The starting design was a 76-residue minibinder that lay against GTP cyclohydrolase I from Lactobacillaceae, using its third and fourth helices and the loop just before helix 3. Every structure and binding effect described here was computed, and none was measured.

Target sequence: MFQAGYGRYATYGVIAVLPGEIIDSIWHIIDRNLQGVVPLQNMLNFNLGEKEGKLTITFTEADNAAIKITFDLPYSWNEEFPKEVLAYDDGRSQTILLPSEAS

Starting binder: MSVYERFAAQIEKYPKVRHYAERARRLARNGDPPGLHELNHEVMAAAARHGLERKFAAIIKEMDRAYIKEMLRRLQ

In silico complex, binder last:
Amino acid sequence: MFQAGYGRYATYGVIAVLPGEIIDSIWHIIDRNLQGVVPLQNMLNFNLGEKEGKLTITFTEADNAAIKITFDLPYSWNEEFPKEVLAYDDGRSQTILLPSEAS
Amino acid sequence: MSVYERFAAQIEKYPKVRHYAERARRLARNGDPPGLHELNHEVMAAAARHGLERKFAAIIKEMDRAYIKEMLRRLQ
């Protein structure tokens, strides 16, 4: 799941609330830090938070509460950022979306 | 009118993106939600290039929701 080289998208709802560099950072986390380290399901969870005014992104896995990996990013925190985004791989395209878009 | 029909109709209104409309109708007829998802994002990018973001924002959101609902339904 989430092999690089497939079409990668963000929903309009995500683009409206996250800068492109942060969206790109999520893909870089998947490619460089998660791939080959943990088994990736077709739906991934990312929690966005703040540490000392800077963005953090925490990968979690719903079926394994022991998997929780936090990445410190150099971008300033913005209170309007969503607290969670999902990544979904349909086997053809990979899309970042909001939880509200999945319900 | 289905979201796919409204998507194709909105595309047809604007000459700069009108050439996508036939592909939208073909993908809808074929029942290809991943293909429609890809096209939705091509149209979003083209709308941005031509200053049409405001005209497409609502239908693009509807298309995103339609894709996600269908793909999650298929997981069950």
């Amino acid at each position: 799941m989430f092999q690089a080289g497939y079409g990668r998208y963000a929903t309009y709802g995500v683009i409206a609330v996250l800068p492109g560099e942060i969206i790109d950072s999520i893909w870089h986390i998947i490619d460089r830090n998660l791939q080959g380290v943990v088994p990736l399901q077709n739906m991934l969870n990312f929690n966005l938070g703040e540490k000392e005014g800077k963005l953090t992104i925490t990968f979690t896995e719903a079926d394994n509460a022991a998997i929780k990996i936090t990445f410190d990013l150099p971008y300033s925190w913005n209170e309007e950022f969503p607290k969670e985004v999902l990544a979904y791989d349909d086997g053809r395209s990979q899309t970042i979306l909001l939880p509200s878009e999945a319900s | 009118m289905s979201v796919y029909e409204r998507f194709a109709a909105q595309i047809e209104k604007y000459p700069k993106v009108r050439h996508y409309a036939e592909r939208a109708r073909r993908l809808a007829r074929n029942g290809d939600p991943p293909g429609l998802h890809e096209l939705n994002h091509e149209v979003m990018a083209a709308a941005a290039r031509h200053g049409l973001e405001r005209k497409f924002a609502a239908i693009i959101k509807e298309m995103d929701r339609a894709y996600i609902k269908e793909m999650l339904r298929r997981l069950q």

At one end of the interface, binder D32 and E38 formed salt bridges with target R92, which sat in a loop. Along helix 3, binder H37 hydrogen-bonded to target T95 and binder H41 rested on target Y9. Several binder side chains surrounded target Y12, and farther along helix 4 the binder reached target Y88, D90, L97, E101 and A102. Each candidate was built from the baseline, meaning the best design so far, and compared with it.

The first candidate carried D32I, at the loop aspartate that paired with target R92. Under D32I, predicted binding was far worse. The model could not place the binder with confidence, so the new contacts were unknown. Isoleucine has no charge to offer an arginine, which made loss of the salt bridge a likely cause.

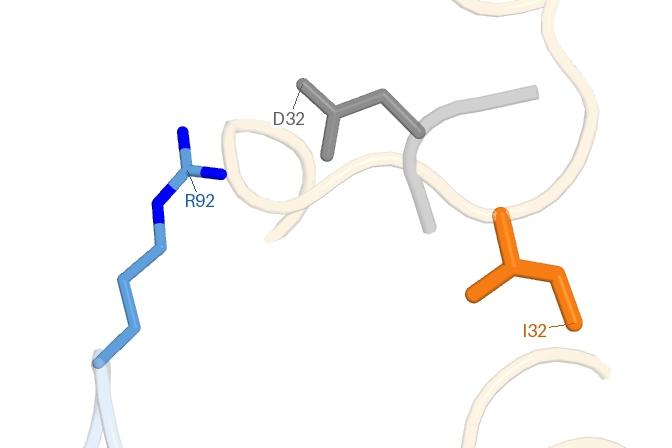
D32I near target R92, with the variant laid onto the earlier pose; in the close-ups, the old side chain is gray, the new one orange and the target's residues blue. These views use one predicted model apiece and draw its polar contacts as dashes; only those that persist from model to model count as bonds in the text.

Next came P34W+H41M in helix 3, where the proline had rested against target R92 and the histidine against target Y9. After P34W+H41M, the binder was predicted to hold on more loosely than the baseline. Both new residues kept those partners, and W34 added a hydrogen bond to target D90, but both salt bridges to R92 disappeared. The bulky indole may have disturbed them, although the two substitutions could not be separated.

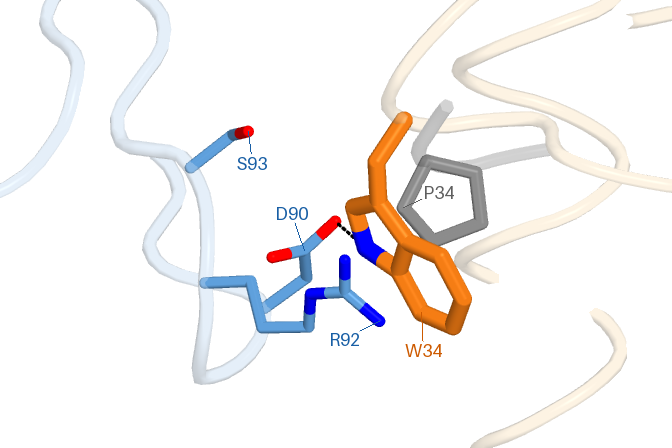
P34W with target D90, R92 and S93.

D32N+E38L replaced both acidic partners of target R92; binder E38 had also touched target Y9 and hydrogen-bonded to target S93. Computed binding strength for this variant was far below the baseline's. N32 only grazed the arginine, while L38 lay against it and Y9. Neutral side chains could stay near R92 but could not balance its charge, which probably accounted for the drop.

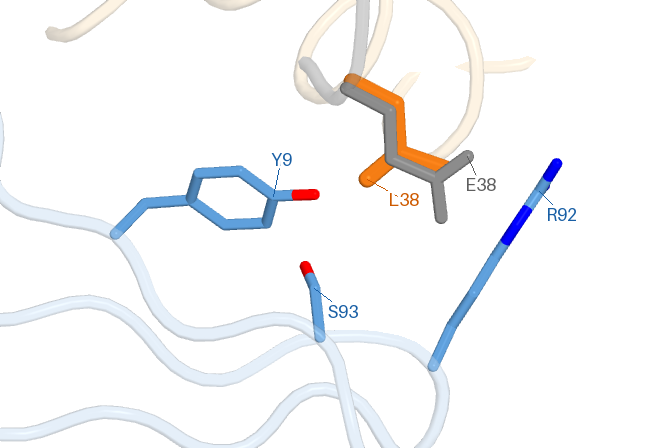
E38L with target Y9, R92 and S93.

L75Y changed a leucine at the end of helix 4 that only brushed target N42 and Y88. For the L75Y variant, predicted affinity improved, and it became the baseline. The tyrosine made just a faint contact with Y88, and binder E38 lost its hydrogen bond to target S93, so the contacts did not explain the gain.

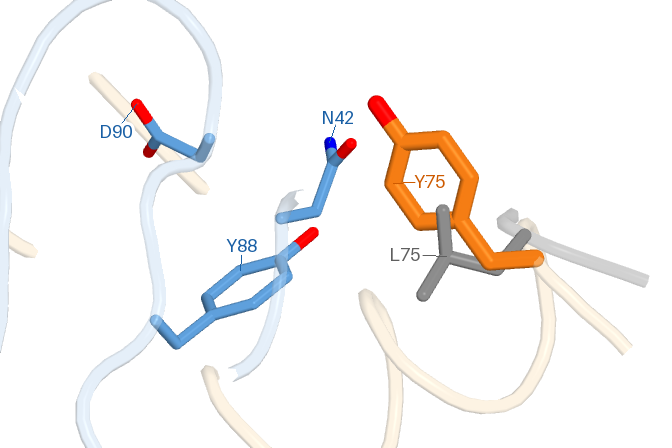
L75Y with target N42, Y88 and D90.

Y67F removed the hydroxyl from a helix 4 tyrosine that lay against target Y88 and D90 and hydrogen-bonded to the latter. Carrying Y67F, the binder was impaired in modelled binding relative to the baseline. The ring still touched D90, but the hydrogen bond and the Y88 contact were gone. A hydroxyl is a good donor to a carboxylate, and here it probably also held the ring in position.

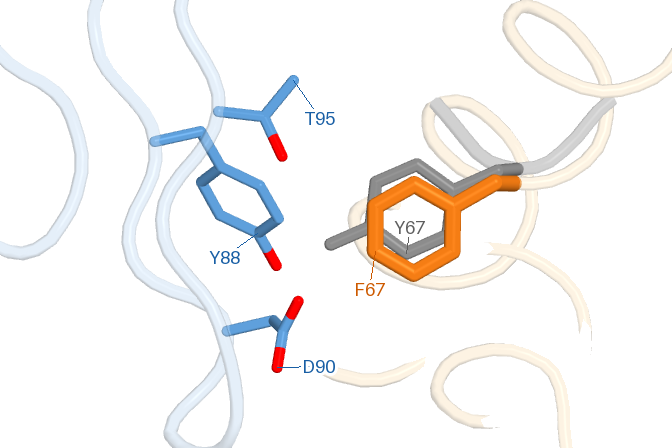
Y67F with target Y88, D90 and T95.

I60L+D64N altered neighboring turns of helix 4. The isoleucine had leaned on target Y12, while the aspartate touched target T11 and hydrogen-bonded to the backbone of Y12. Under I60L+D64N, binding was predicted to be far worse. No reliable pose emerged, so neither substitution could be singled out, though both would usually be considered conservative.

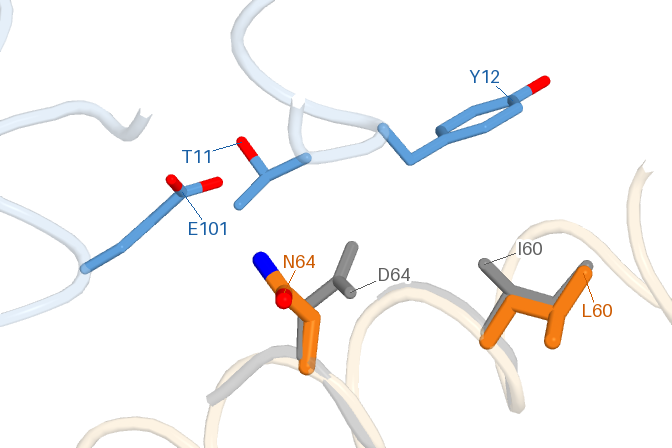
I60L+D64N near target T11, Y12 and E101, with the variant laid onto the earlier pose.

D64E lengthened that same aspartate, the partner of target T11 and the Y12 backbone, by one carbon. After D64E, the binder was expected to hold on far more loosely than the baseline. The glutamate kept both contacts but came close to the like charge of target E101. Binder H37, A57 and R65 each lost a contact, though E38 and Y75 each gained one. In this setting the longer side chain may have shifted the wider fit, with repulsion a possible contributor.

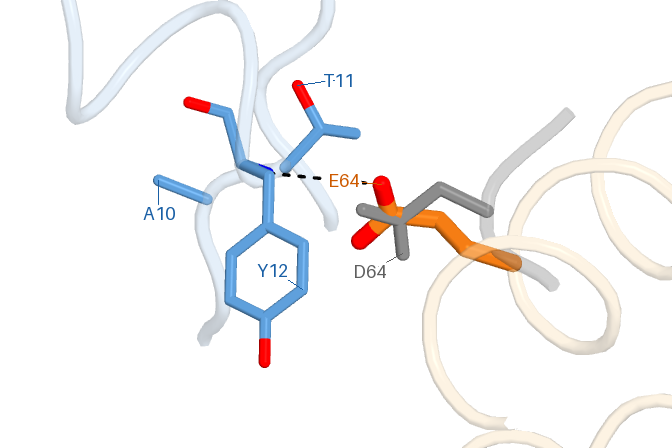
D64E with target A10, T11 and Y12.

R65K+I68V shortened two helix 4 side chains. The arginine had hydrogen-bonded to the backbone of target S100, and the isoleucine had sat against target L97, E101 and A102. Predicted binding strength for R65K+I68V was lower than for the baseline. K65 found no lasting partner, while V68 kept all three neighbors. Either the missing hydrogen bond or the smaller hydrophobic surface could have been responsible.

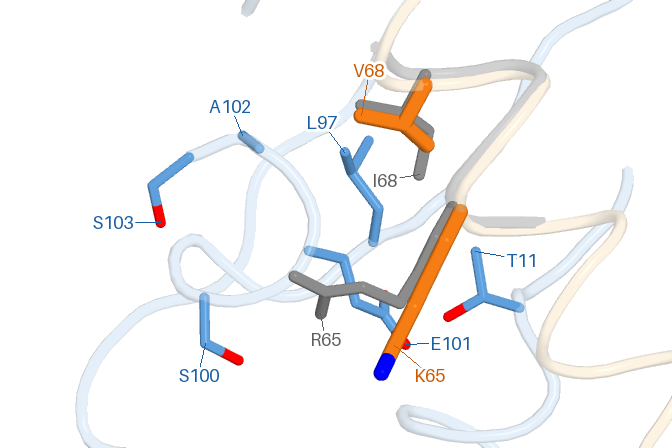
R65K+I68V with target T11, L97, S100, E101, A102 and S103.

I68F put an aromatic ring in place of the isoleucine beside target L97, E101 and A102. For the I68F variant, computed affinity improved, and it was carried forward. F68 kept L97 and exchanged the other two for target T11, Y88 and T95, while binder L72 gained target M43. The broad ring probably covered this patch of strand and loop more fully, enough to outweigh the loss of two contacts to target Y12, from binder I60 and D64.

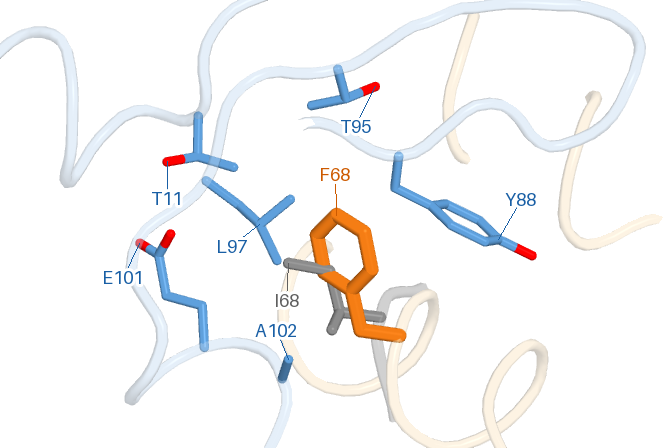
I68F with target T11, Y88, T95, L97, E101 and A102.

G35P+M71F changed a helix 3 glycine that skimmed target R92 and a helix 4 methionine that rested on target Y88. Carrying G35P+M71F, the binder was severely impaired in predicted binding. It could not be positioned with confidence. Proline can strain a helix, and a rigid ring may not fit where flexible methionine does, but neither explanation was tested alone.

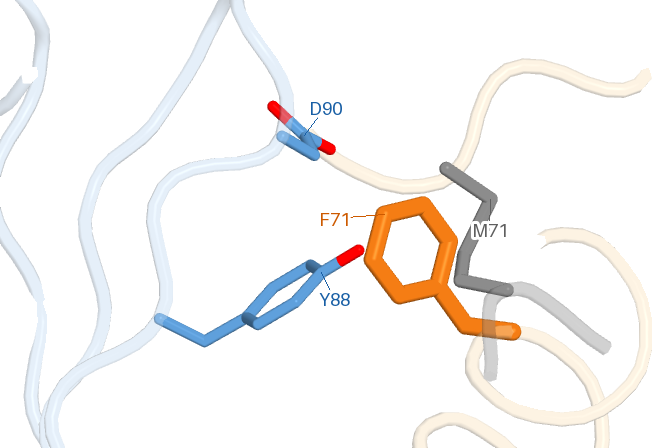
M71F with target Y88 and D90.

E53T shortened a helix 4 glutamate that lay against target Y12. Under E53T, modelled binding was essentially unaffected, and the baseline stayed. The threonine hardly reached Y12, and binder R65 lost its hydrogen bond to target S100, suggesting that neither contact contributed much here.

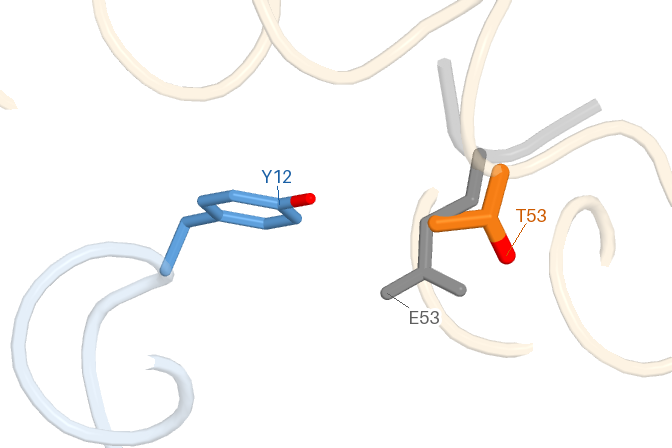
E53T with target Y12.

I11L+Y75D combined substitutions in helices 1 and 4, at residues that had no persistent target contact in this baseline. After I11L+Y75D, the binder was predicted to hold on more tightly, and both substitutions were kept. L11 remained out of contact, whereas D75 lay against target Y88 and hydrogen-bonded to it and to target N42. A carboxylate can accept hydrogen bonds from both a phenol and an amide, which offered a plausible reason, although a contribution from L11 could not be excluded.

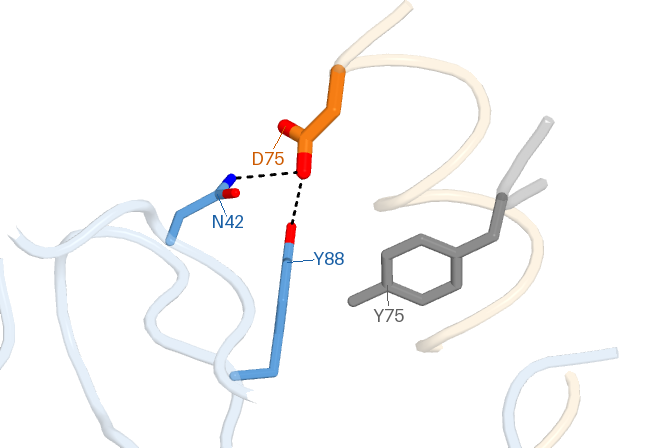
Y75D with target N42 and Y88, with the old binder laid onto the new pose.

I60M+D75S replaced that aspartate, bonded to target N42 and Y88, along with the isoleucine, which in this baseline again touched target Y12. Expected binding strength for I60M+D75S was lower than for the baseline. Neither new residue held a contact, and binder L72 left target M43, though binder D64 and R65 regained their hydrogen bonds to the target backbone. Serine was probably too short to span N42 and Y88, but the lost Y12 contact could also have mattered.

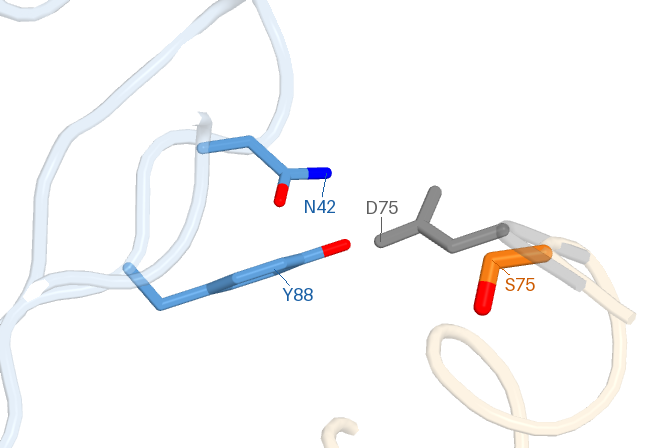
D75S with target N42 and Y88.

I60S changed only the isoleucine resting on target Y12. For the I60S variant, predicted affinity declined. The serine made no lasting contact, and a new one between binder E53 and Y12 did not compensate. A small polar side chain presumably left too much of the aromatic ring uncovered.

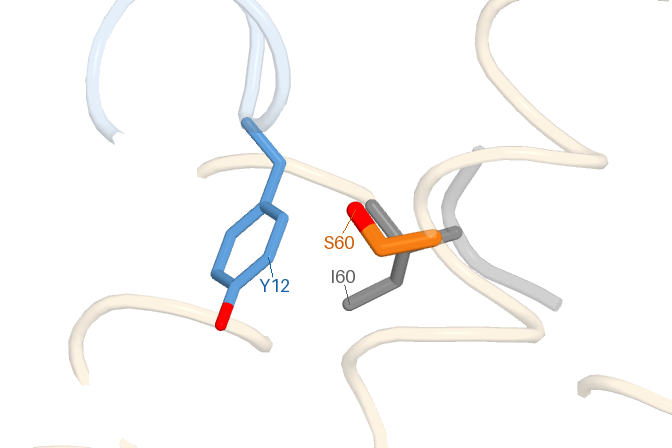
I60S with target Y12.

D32Y returned to the loop aspartate and its salt bridge with target R92. Carrying D32Y, the binder was heavily impaired in computed binding. The tyrosine did not engage the target, and binder Y67 lost its close fit against target Y88 and D90. Together with the isoleucine and asparagine variants, this suggested that position 32 needed its negative charge.

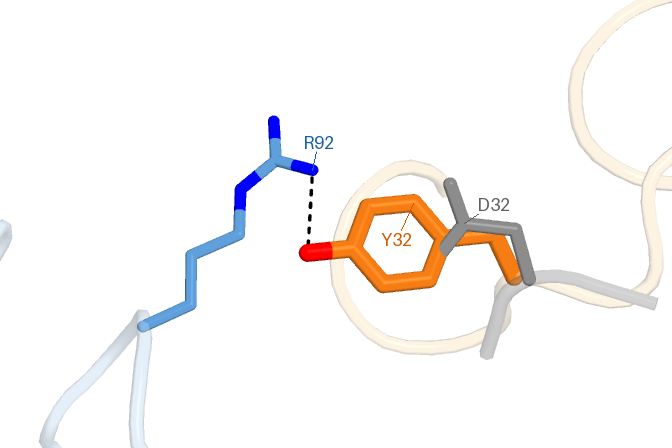
D32Y with target R92.

D64E was then tried on the current baseline, in which the aspartate only brushed target T11 and Y12. Under D64E, predicted binding was about the same, and the substitution was not kept. The glutamate touched T11 and hydrogen-bonded to the Y12 backbone, again close to target E101, but this time no contacts were lost elsewhere. Since the like charge appeared both times, it could not alone explain the earlier drop, and the effect seemed to depend on the surrounding binder residues.

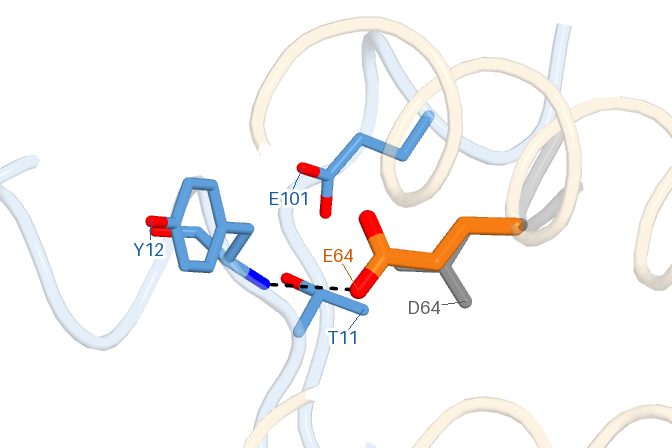
D64E with target T11, Y12 and E101.

I60H placed an imidazole where the isoleucine met target Y12. After I60H, the binder was predicted to hold on about as tightly as the baseline, which was retained. Histidine kept the contact, and binder E53 and R65 gained hydrogen bonds to target Y12 and the S103 backbone, respectively. Its ring apparently covered the tyrosine well enough, where serine and methionine had not stayed in contact.

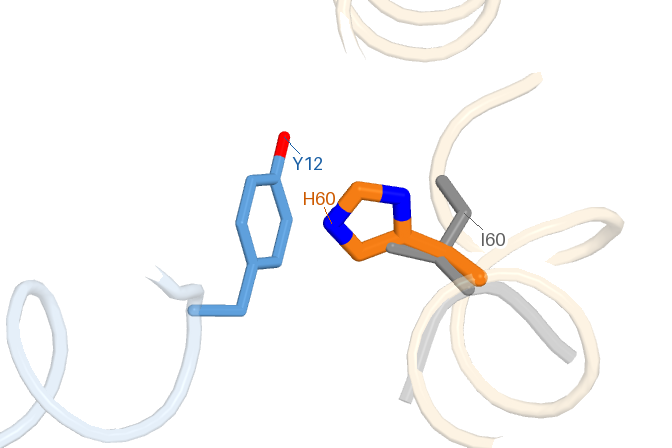
I60H with target Y12.

Q10L changed a helix 1 glutamine with no regular partner on the target. Modelled binding strength for Q10L was level with the baseline, so it was not adopted. The leucine made no stable contact either, consistent with a position outside the interface.

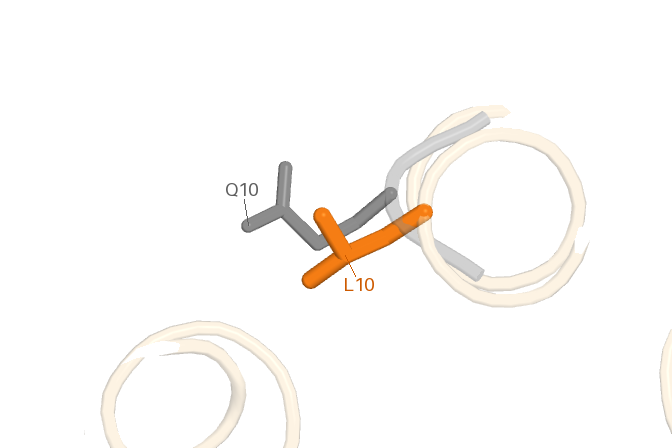
Q10L, with no target residue close enough to be drawn.

A57G removed the methyl group from a helix 4 alanine that only grazed target Y12. For the A57G variant, predicted affinity held steady, and the baseline stood. Glycine was just as marginally in touch with Y12, so the methyl had probably added little.

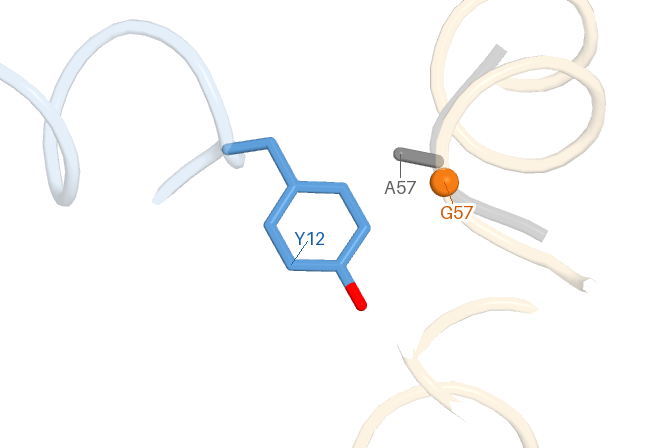
A57G with target Y12.

The best design overall was therefore the one established by I11L+Y75D, which differed from the start by I11L+I68F+L75D. Its interface was modelled with confidence, and its predicted binding was far better than the starting design's.

Final binder: MSVYERFAAQLEKYPKVRHYAERARRLARNGDPPGLHELNHEVMAAAARHGLERKFAAIIKEMDRAYFKEMLRRDQ

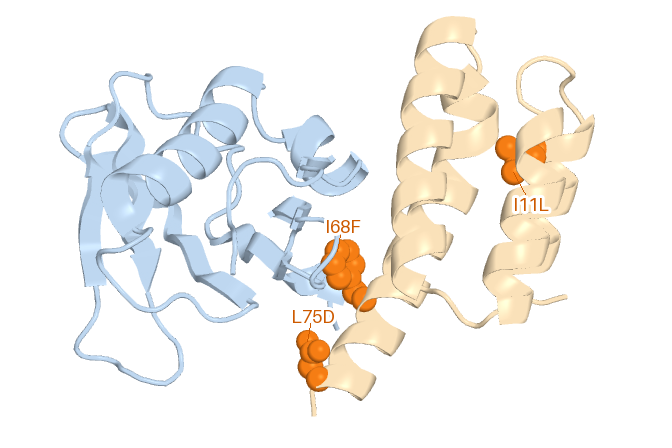
The whole final complex, with the target pale blue, the binder pale orange and the side chains that differ from the start as orange spheres.

Overall, the predictions favored a binder with acidic residues facing target R92, most clearly aspartate at position 32, accompanied by glutamate at 38. They favored tyrosine at 67 to hydrogen-bond to target D90, and phenylalanine at 68 to cover target T11, Y88, T95 and L97. At 75, aspartate bridging target N42 and Y88 appeared useful, though it was never tested alone. Position 60 seemed to need a side chain that stayed against target Y12, as isoleucine and histidine did, while positions 10, 53 and 57 tolerated the substitutions tried.

The predictions argued against neutralizing position 32, removing the hydroxyl at 67 or shrinking 60 to serine. Glutamate at 64, near target E101, was neutral at best. Tryptophan at 34, proline at 35 and phenylalanine at 71 also called for caution, although each was tried only alongside another substitution.